A leucine on a strand near the end of the target chain is the landmark of this site, contacted from both CDR-H2 and CDR-H3 of the starting antibody Fv. The target is an inhibitor I9 domain-containing protein from Conidiobolus coronatus.

Target sequence: MESHGLYIITLKEKKDIQLLEDIKSKVLDSVKNLGGNIVENDHNITAAEAEINNVLFVNLPHDDYDKLLDNPHVETVAPLVVV

Starting design: VH: QVQLVQSGAEVKKPGASVKVSCKASGYMSSLYAYQWVRQAPGQGLEWMGEILILFGTPEYTENFKDRVTMTRDTSTSTVYMELSSLRSEDTAVYYCARGHVGTPGGGSLSVWGQGTLVTVSS VL: DIQMTQSPSSLSASVGDRVTITCGASENVRKYLNWYQQKPGKAPKLLIYGANKLQDGVPSRFSGSGSGTDFTLTISSLQPEDFATYYCQNGRNLPRTFGQGTKVEIK

Here is the predicted structure of the unmutated complex.
């Protein structure tokens, strides 16, 4: 049983690429504050994030992941694989 | 409007295998997850497993993990489910269904195939 | 594996009645709970996702509520076309288990 899992975050902003980069940085700060982290060294995730500009893939603790919804830029947080 | 079209009905003998295809009419996003769900006559829905297009690695229920294989072919927008060592109790309608992993429902199944009847009889 | 238990297993009601179906999860699924309608001989159809969000094209007489382990599907004014079996589904964990179904019959 893992304390953390892989989650997809969708962002409210979809169009403004420059604004999205700033938003992603702020959202990743919120992820780190919850004890999460970015997914490193995953080619498929890196390619998906490049293809779809308003999503992030992150590891988040199963107990607190939905607190990310307190970030005003976050539209949804959903588990990808929960074991 | 995206449609999922499944392969036709199959009649099989015990011990055989069946491979059901599920073709989408549109683009296959890496964020789609396809679930396979079966329904025996007069029974409820039974979840078999899923395949997330991004990873291509399936997840199965314990009951099916030794007999089922789920695969994807992104070039043809098609997913497959193969069930081996068929038994009479595997007689059911097999559905493919698709959801987007970013939905609040956790892969809610917004698009369904028409179902494929697999009959296993001697 | 998480168990999803629906109540009642079946019910009969008249056109215009308010119908309530419940779904209990053996573990906390937060709001990752989906509802489906299935008519005889047809594939299931998504009604409600994320516990309370109405799928596009679904009539507003359908609504969902709840979080955690206790969920409710409500049909505010039953129509003849609502004769069907209804299923809840866990969306939080694998396996994404369905409830056993609730058959709604029109008197």
């Amino acid at each position: 049983m893992e304390s953390h899992g892989l989650y997809i975050i969708t962002l409210k902003e979809k169009k403004d690429i420059q604004l999205l980069e700033d938003i992603k940085s702020k959202v990743l700060d919120s992820v780190k504050n919850l004890g999460g982290n970015i997914v490193e060294n995953d080619h498929n995730i890196t390619a998906a994030e490049a293809e779809i500009n308003n999503v992030l893939f992150v590891n988040l603790p199963h107990d607190d992941y939905d607190k990310l919804l307190d970030n005003p830029h976050v539209e949804t947080v959903a588990p990808l694989v929960v074991v | 409007q995206v449609q999922l079209v499944q392969s036709g009905a199959e009649v099989k003998k015990p011990g055989a295998s069946v491979k059901v295809s599920c073709k989408a009419s549109g683009y296959m996003s890496s964020l789609y997850a396809y679930q396979w769900v079966r329904q025996a006559p007069g029974q409820g829905l039974e979840w078999m497993g899923e395949i997330l297009i991004l990873f291509g690695t399936p997840e199965y229920t314990e009951n099916f993990k030794d007999r089922v294989t789920m695969t994807r072919d992104t070039s043809t927008s098609t997913v497959y489910m193969e069930l081996s060592s068929l038994r009479s109790e595997d007689t059911a309608v097999y559905y493919c269904a698709r959801g987007h992993v970013g939905t609040p429902g956790g892969g809610s199944l917004s698009v369904w195939g028409q179902g494929t009847l697999v009959t296993v009889s001697s | 594996d998480i168990q999803m238990t629906q109540s009642p297993s079946s019910l009969s009601a008249s056109v215009g009645d308010r119908v309530t179906i419940t779904c209990g999860a053996s573990e906390n699924v937060r709001k990752y709970l989906n509802w489906y309608q299935q008519k005889p001989g047809k594939a299931p159809k998504l009604l409600i996702y994320g516990a309370n969000k109405l799928q596009d094209g679904v009539p507003s007489r359908f609504s969902g509520s709840g979080s955690g382990t206790d969920f409710t599907l409500t049909i505010s004014s039953l129509q003849p076309e609502d004769f069907a079996t209804y299923y809840c589904q866990n969306g939080r964990n694998l396996p994404r288990t369905f409830g056993q179904g609730t058959k709604v019959e029109i008197k």

All structures and outcomes here come from computer prediction, and none has been measured. Numbering runs sequentially along each chain. Binder residues are marked heavy or light, and all others belong to the target.

That leucine, Leu80, lies against heavy Leu52 and heavy Val101, while heavy Leu31, Leu54 and Phe55 cover a largely nonpolar target surface made of Leu6, Ile8, Asn44, Ile52 and Phe57. Light Arg30 forms a salt bridge with Asp66. Each trial begins from the parent sequence, the best design so far, and its changes are kept only if they improve on it.

Trial 1 combines heavy Leu52Gln, heavy Leu54Asp and light Asn93Phe. Heavy Leu52 touches Leu80, heavy Leu54 touches Asn44 and Phe57, and light Asn93 has no lasting contact. The variant is a poorer predicted binder and cannot be placed reliably on the target. Putting polar groups against a hydrophobic surface is the likely cost.

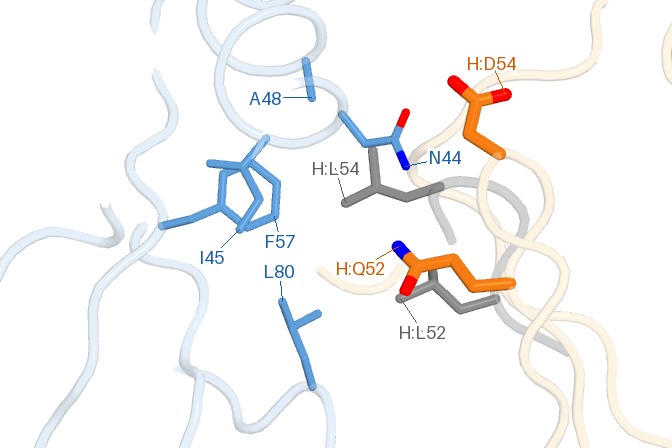
Heavy Leu54Asp and Leu52Gln are overlaid on the parent pose near Asn44, Phe57 and Leu80, with old side chains gray, new ones orange and target residues blue. In every panel, a dashed line is a polar contact in that particular model; the discussion ignores those that don't recur across predictions.

Trial 2 makes light Tyr32Lys and light Arg92Tyr. The original tyrosine hydrogen-bonds to the Val77 backbone, and the arginine only grazes Tyr65 and Pro79. This design is expected to be a weaker binder. Its orientation is uncertain, but a flexible, charged lysine is plausibly a poor substitute for a hydroxyl held on a rigid ring.

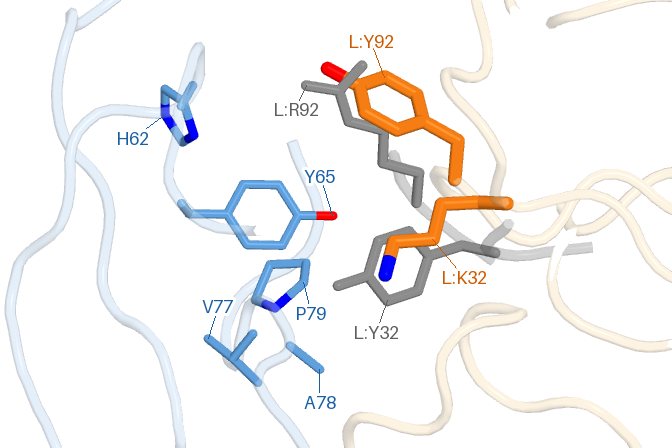
Light Tyr32Lys and Arg92Tyr are shown with Tyr65, Val77 and Pro79.

Trial 3 replaces the same hydrogen-bonding tyrosine and loosely engaged arginine, plus the idle asparagine, through light Tyr32Leu, Arg92Ile and Asn93Phe. The result is a better predicted binder and becomes the parent sequence. Light Leu32 rests on Tyr65 and Pro79, while light Ile92 and Phe93 both meet Val82. Light Leu94 gains a backbone-to-backbone hydrogen bond with Val82, and light Arg30 moves its salt bridge from Asp66 to Asp63. Covering Val82 probably helps secure the target's tail, though this trial alone cannot divide the credit.

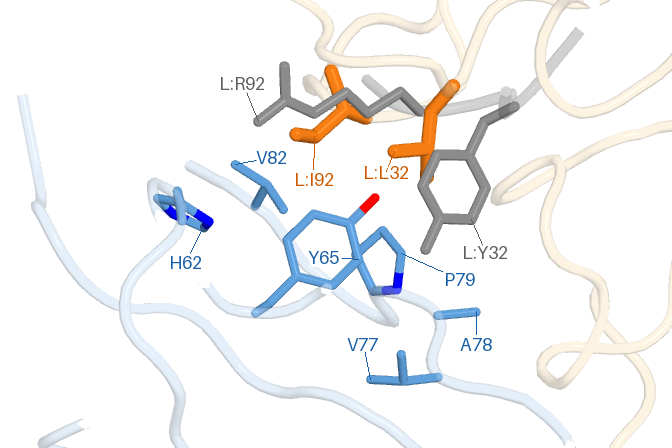
Light Tyr32Leu and Arg92Ile appear beside Tyr65, Pro79 and Val82.

Trial 4 pairs heavy Leu52Phe, at the Leu80 contact, with light Ile92Arg, at the Val82 contact. A much weaker binder is expected. No dependable arrangement emerges, so the cause is open: the ring may crowd Leu80, or the arginine may not suit its present neighbors.

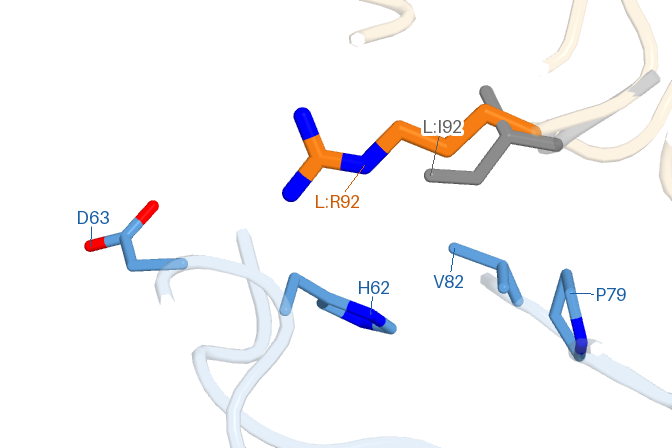
Light Ile92Arg is overlaid on the parent pose near His62, Asp63 and Val82.

Trial 5 again replaces the isoleucine on Val82 through light Ile92Arg, now with heavy Val101Phe, where the valine touches Ile8 and Leu80. This is a far poorer predicted binder, with no trustworthy placement. The valine's space may be too small for a ring, although neither change is tested alone.

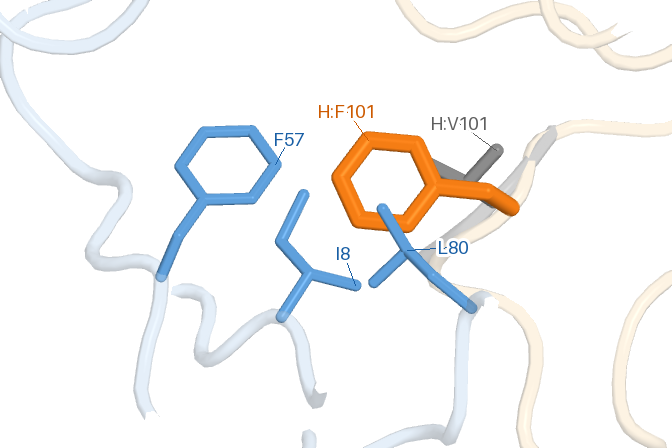
Heavy Val101Phe is laid onto the parent pose among Ile8, Phe57 and Leu80.

Trial 6 introduces light Leu32Gly and light Leu94Tyr. The first leucine lies on Tyr65 and Pro79, and the second pairs its backbone with Val82. The variant is expected to be a weaker binder. Light Tyr94 reaches Val81 and light Ile92 picks up Pro79, but the glycine holds nothing. The new contacts apparently do not repay the loss of a side chain at light 32.

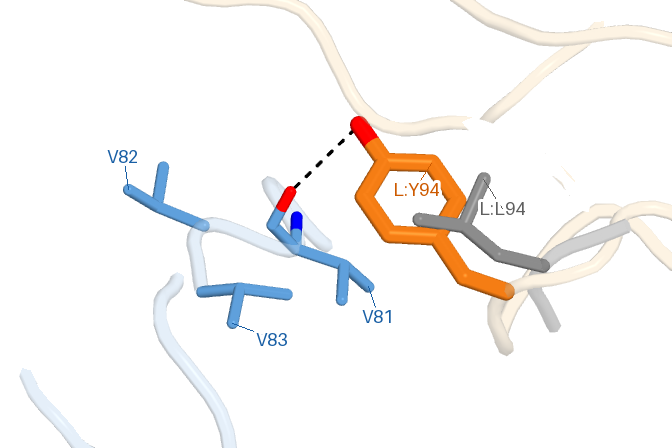
Light Leu94Tyr is shown alongside Val81, Val82 and Val83.

Trial 7 brings heavy Thr103Pro, light Glu27Ser and light Arg30Thr. Heavy Thr103 just brushes Ala78, and light Glu27 has no regular partner. Light Arg30 lies against His62 and Tyr65, hydrogen-bonds to the His62 backbone and pairs with Asp63. The prediction is of a much poorer binder, whose position is unresolved. A short, neutral threonine cannot supply the salt bridge, and proline may also distort CDR-H3.

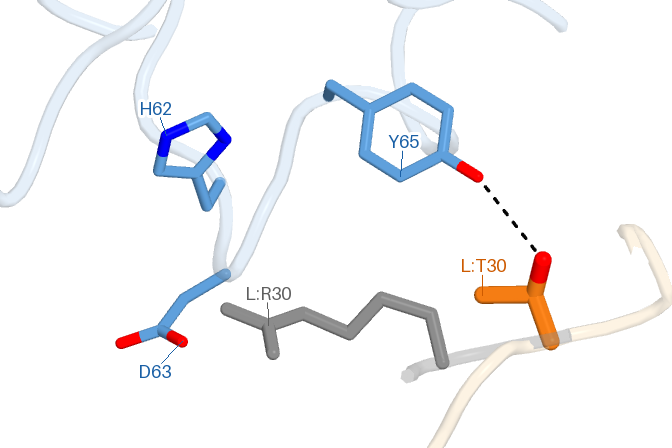
Light Arg30Thr is drawn with His62, Asp63 and Tyr65.

Trial 8 makes light Ile92Tyr and light Arg96Ile, where the old residues respectively touch Val82 and hydrogen-bond to the Leu80 backbone. It yields a poorer predicted binder. Light Tyr92 covers Pro79 and Val82, and heavy Phe55 gains Leu80, but light Ile96 makes no lasting contact and light Leu32 leaves Tyr65. The missing hydrogen bond is a likely cause, since an isoleucine side chain has no donor.

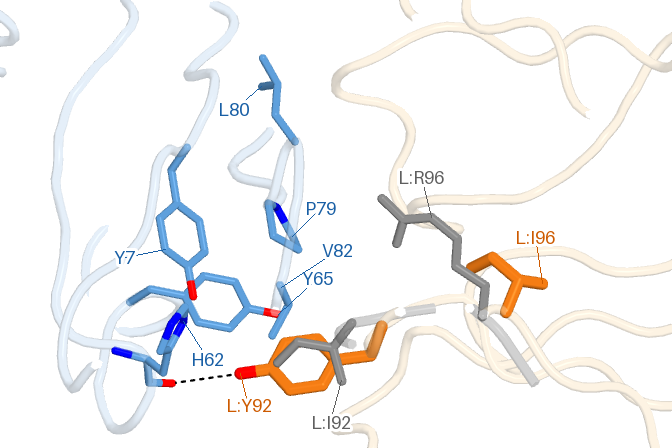
Light Ile92Tyr and Arg96Ile appear with Tyr65, Pro79, Leu80 and Val82.

Trial 9 combines heavy Gly102Ala, light Leu94Phe and light Arg96Asp. The glycine and leucine hydrogen-bond through their backbones to Thr76 and Val82 respectively, and the arginine bonds to the Leu80 backbone. This design is expected to be a far weaker binder, and its contacts cannot be read with confidence. Aspartate cannot donate to a backbone carbonyl, and even an added methyl may crowd the loop beside Thr76.

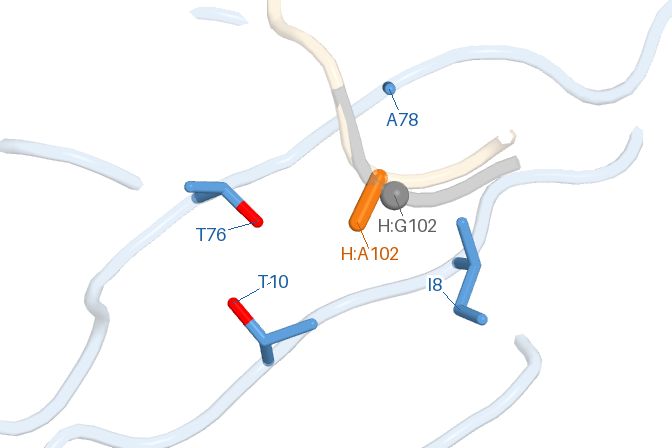
Heavy Gly102Ala is shown near Ile8, Thr10, Thr76 and Ala78.

Trial 10 alters consecutive residues with light Gly91Glu, Ile92Val and Phe93Asn. The glycine has no consistent contact, while the other two sit on Val82. A poorer predicted binder results. Light Glu91 only skims Pro79, and light Val92 and Asn93 let go of the target. The binder shifts, losing hydrogen bonds to Thr76, His62 and Val82, which suggests that nonpolar cover on Val82 helps align the wider interface.

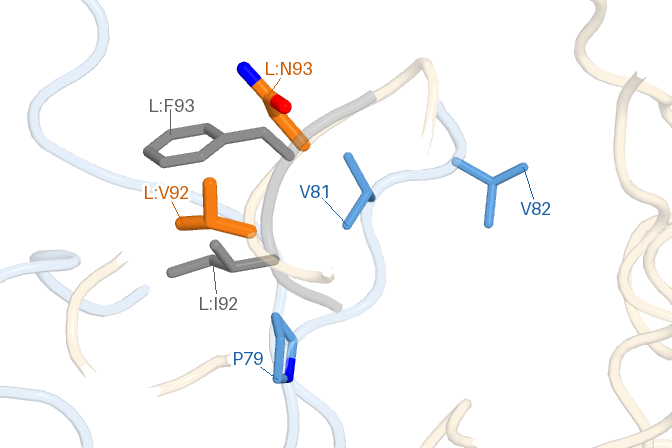
Light Ile92Val and Phe93Asn are drawn beside Pro79, Val81 and Val82.

Trial 11 applies light Leu32Tyr and light Ile92Arg, replacing the leucine on Tyr65 and Pro79 and the isoleucine on Val82. The variant is a far better predicted binder and becomes the parent sequence. Light Tyr32 hydrogen-bonds to Tyr65 and the Val77 backbone while lying along Val77, Ala78 and Pro79. Light Arg92 takes over the His62 backbone and Asp63 from light Arg30, which returns to Asp66.

Each of these aspartates now has its own arginine, which probably contributes. Light Ile92Arg also appears in trials 4 and 5, so either the heavy changes cause those losses or this arginine needs light Tyr32 beside it.

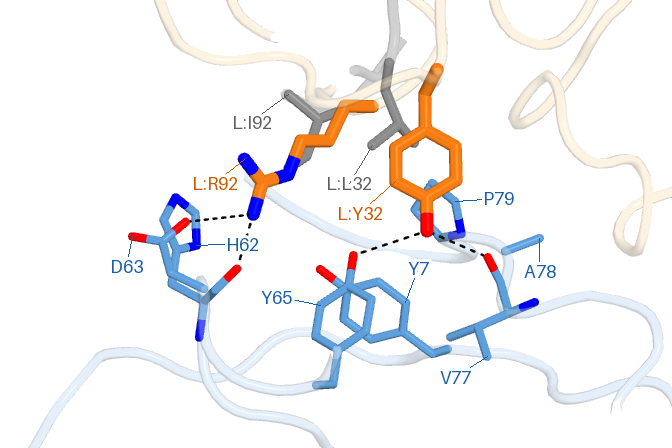
Light Leu32Tyr and Ile92Arg are shown with His62, Asp63, Tyr65, Val77 and Pro79.

Trial 12 makes light Phe93Met, Leu94Trp and Arg96His. The phenylalanine covers Val82, the leucine touches Val81 and Val83 while pairing backbones with Val82, and the arginine bonds to the Leu80 backbone. The expectation is a much weaker binder, with no settled pose. Tryptophan may be too bulky for the tail, and histidine too short to reach Leu80.

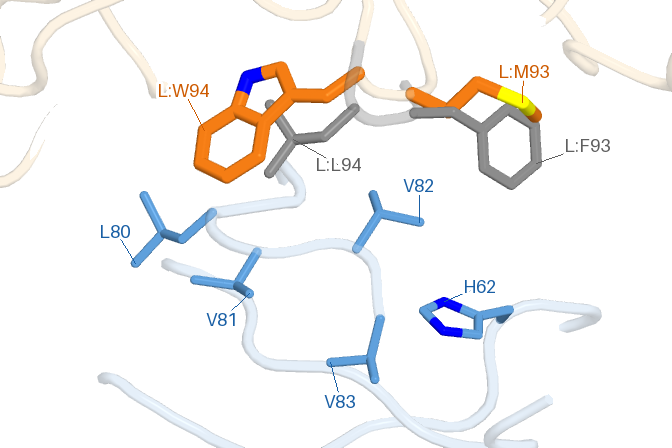
Light Leu94Trp and Phe93Met appear along Leu80, Val81, Val82 and Val83.

Trial 13 joins heavy Phe55Arg to light Leu94Phe. Heavy Phe55 nestles among Leu6, Asn44, Ile45 and Leu80, and light Leu94 runs along Val81 to Val83. The design is a far poorer predicted binder. Its geometry is uncertain, but burying a charge in that mostly nonpolar patch is probably costly.

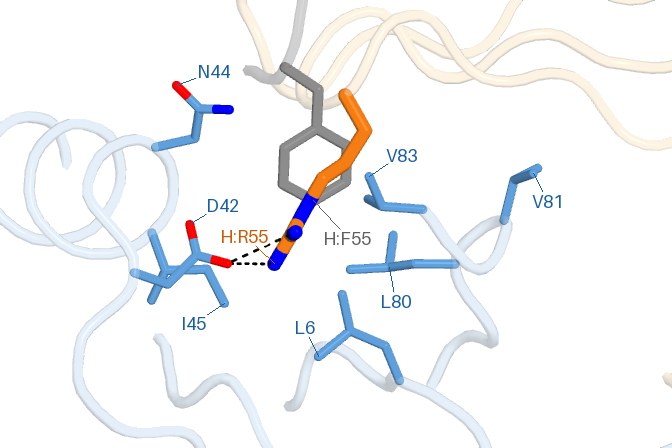
Heavy Phe55Arg is drawn among Leu6, Asp42, Asn44, Ile45 and Leu80.

Trial 14 introduces heavy Val101Ala, heavy Gly105Ser and light Phe93Ser. The valine contacts Ile8 and Leu80, the glycine has no stable partner, and the phenylalanine contacts Val82. This variant is expected to be a much weaker binder. No reliable complex is modelled, perhaps because the smaller side chains leave hydrophobic surface uncovered under both chains.

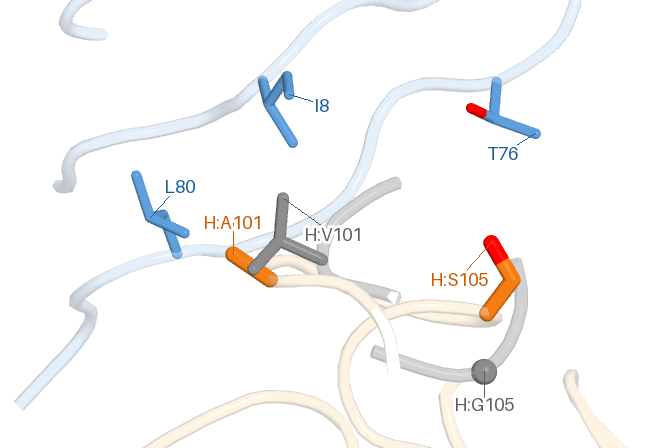
Heavy Val101Ala and Gly105Ser are overlaid on the parent pose near Ile8, Thr76 and Leu80.

Trial 15 makes heavy Phe55Tyr and light Phe93Met. The first ring touches Leu6, Asn44, Ile45 and Leu80, and the second touches Val82. The outcome is a much poorer predicted binder. Heavy Tyr55 hydrogen-bonds to Asp42 and keeps Asn44 but leaves the nonpolar residues, while light Met93 fails to hold Val82. Light Arg92 and Arg96 also lose their bonds to the target backbone. The new hydrogen bond seems a poor trade for so much lost contact.

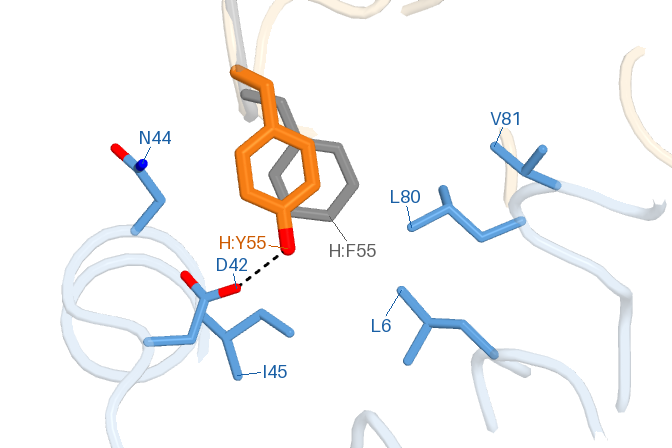
Heavy Phe55Tyr is shown with Leu6, Asp42, Asn44, Ile45 and Leu80.

Trial 16 combines heavy Val101Phe, light Tyr32Phe and light Phe93Asn. The valine meets Ile8 and Leu80, the tyrosine lies along Val77 to Pro79 and bonds to Tyr65 and Val77, and light Phe93 covers Val82. A far weaker binder is expected, and its placement is unclear. Crowding near Ile8, the missing hydroxyl and an exposed Val82 could each contribute.

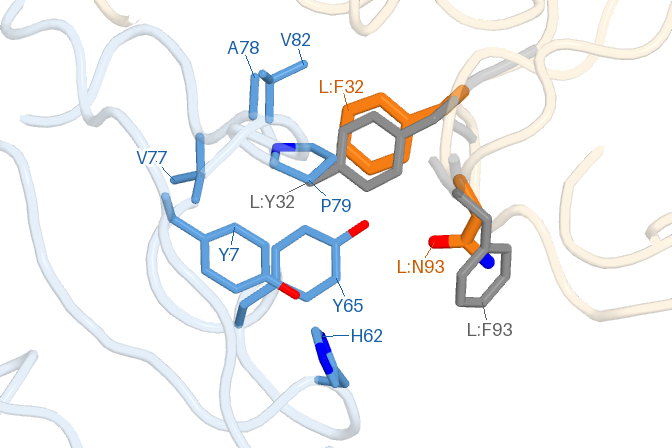
Light Tyr32Phe and Phe93Asn appear with Tyr65, Val77, Pro79 and Val82.

The best design overall comes from trial 11: VH: QVQLVQSGAEVKKPGASVKVSCKASGYMSSLYAYQWVRQAPGQGLEWMGEILILFGTPEYTENFKDRVTMTRDTSTSTVYMELSSLRSEDTAVYYCARGHVGTPGGGSLSVWGQGTLVTVSS VL: DIQMTQSPSSLSASVGDRVTITCGASENVRKYLNWYQQKPGKAPKLLIYGANKLQDGVPSRFSGSGSGTDFTLTISSLQPEDFATYYCQNGRFLPRTFGQGTKVEIK

It is a far better predicted binder than the start, with an interface modelled at moderate confidence. Because trial 11 reverses two changes from trial 3, the only net difference is light Asn93Phe, which therefore earns the credit. The same change is present in trial 1, where the polar heavy substitutions apparently mask its benefit.

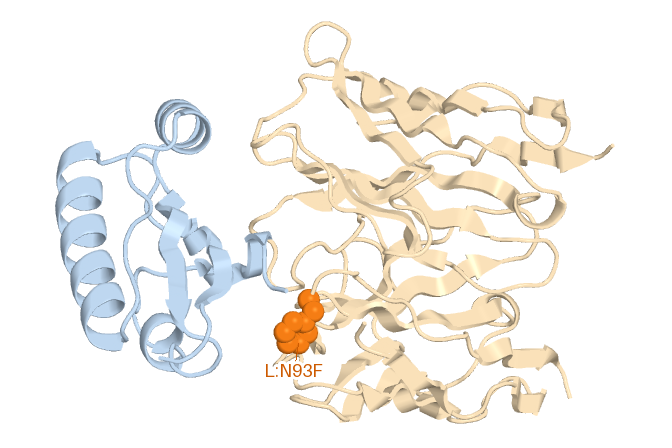
The whole final complex has the target in pale blue, the binder in pale orange and light Asn93Phe as orange spheres.

Against this target, the predictions favor close-fitting hydrophobic contacts supported by specific polar ones. On the heavy chain, that means leucines at 31, 52 and 54, phenylalanine at 55 and a compact valine at 101 over the target surface around Ile8, Phe57 and Leu80, with heavy Gly102 beside Thr76. The target's tail calls for light Phe93 on Val82, light Leu94 along the flanking valines and light Arg96 donating to the Leu80 backbone. Light Tyr32 offers both ring and hydroxyl near Tyr65 and Val77, and light Arg30 and Arg92 match Asp66 and Asp63.

The predictions disfavor polar or charged groups on the heavy chain's hydrophobic face, larger rings at heavy 52, heavy 101 or light 94, and giving up light Phe93, Arg30 or Arg96. Since every trial makes several changes, these cautions are inferences from combinations.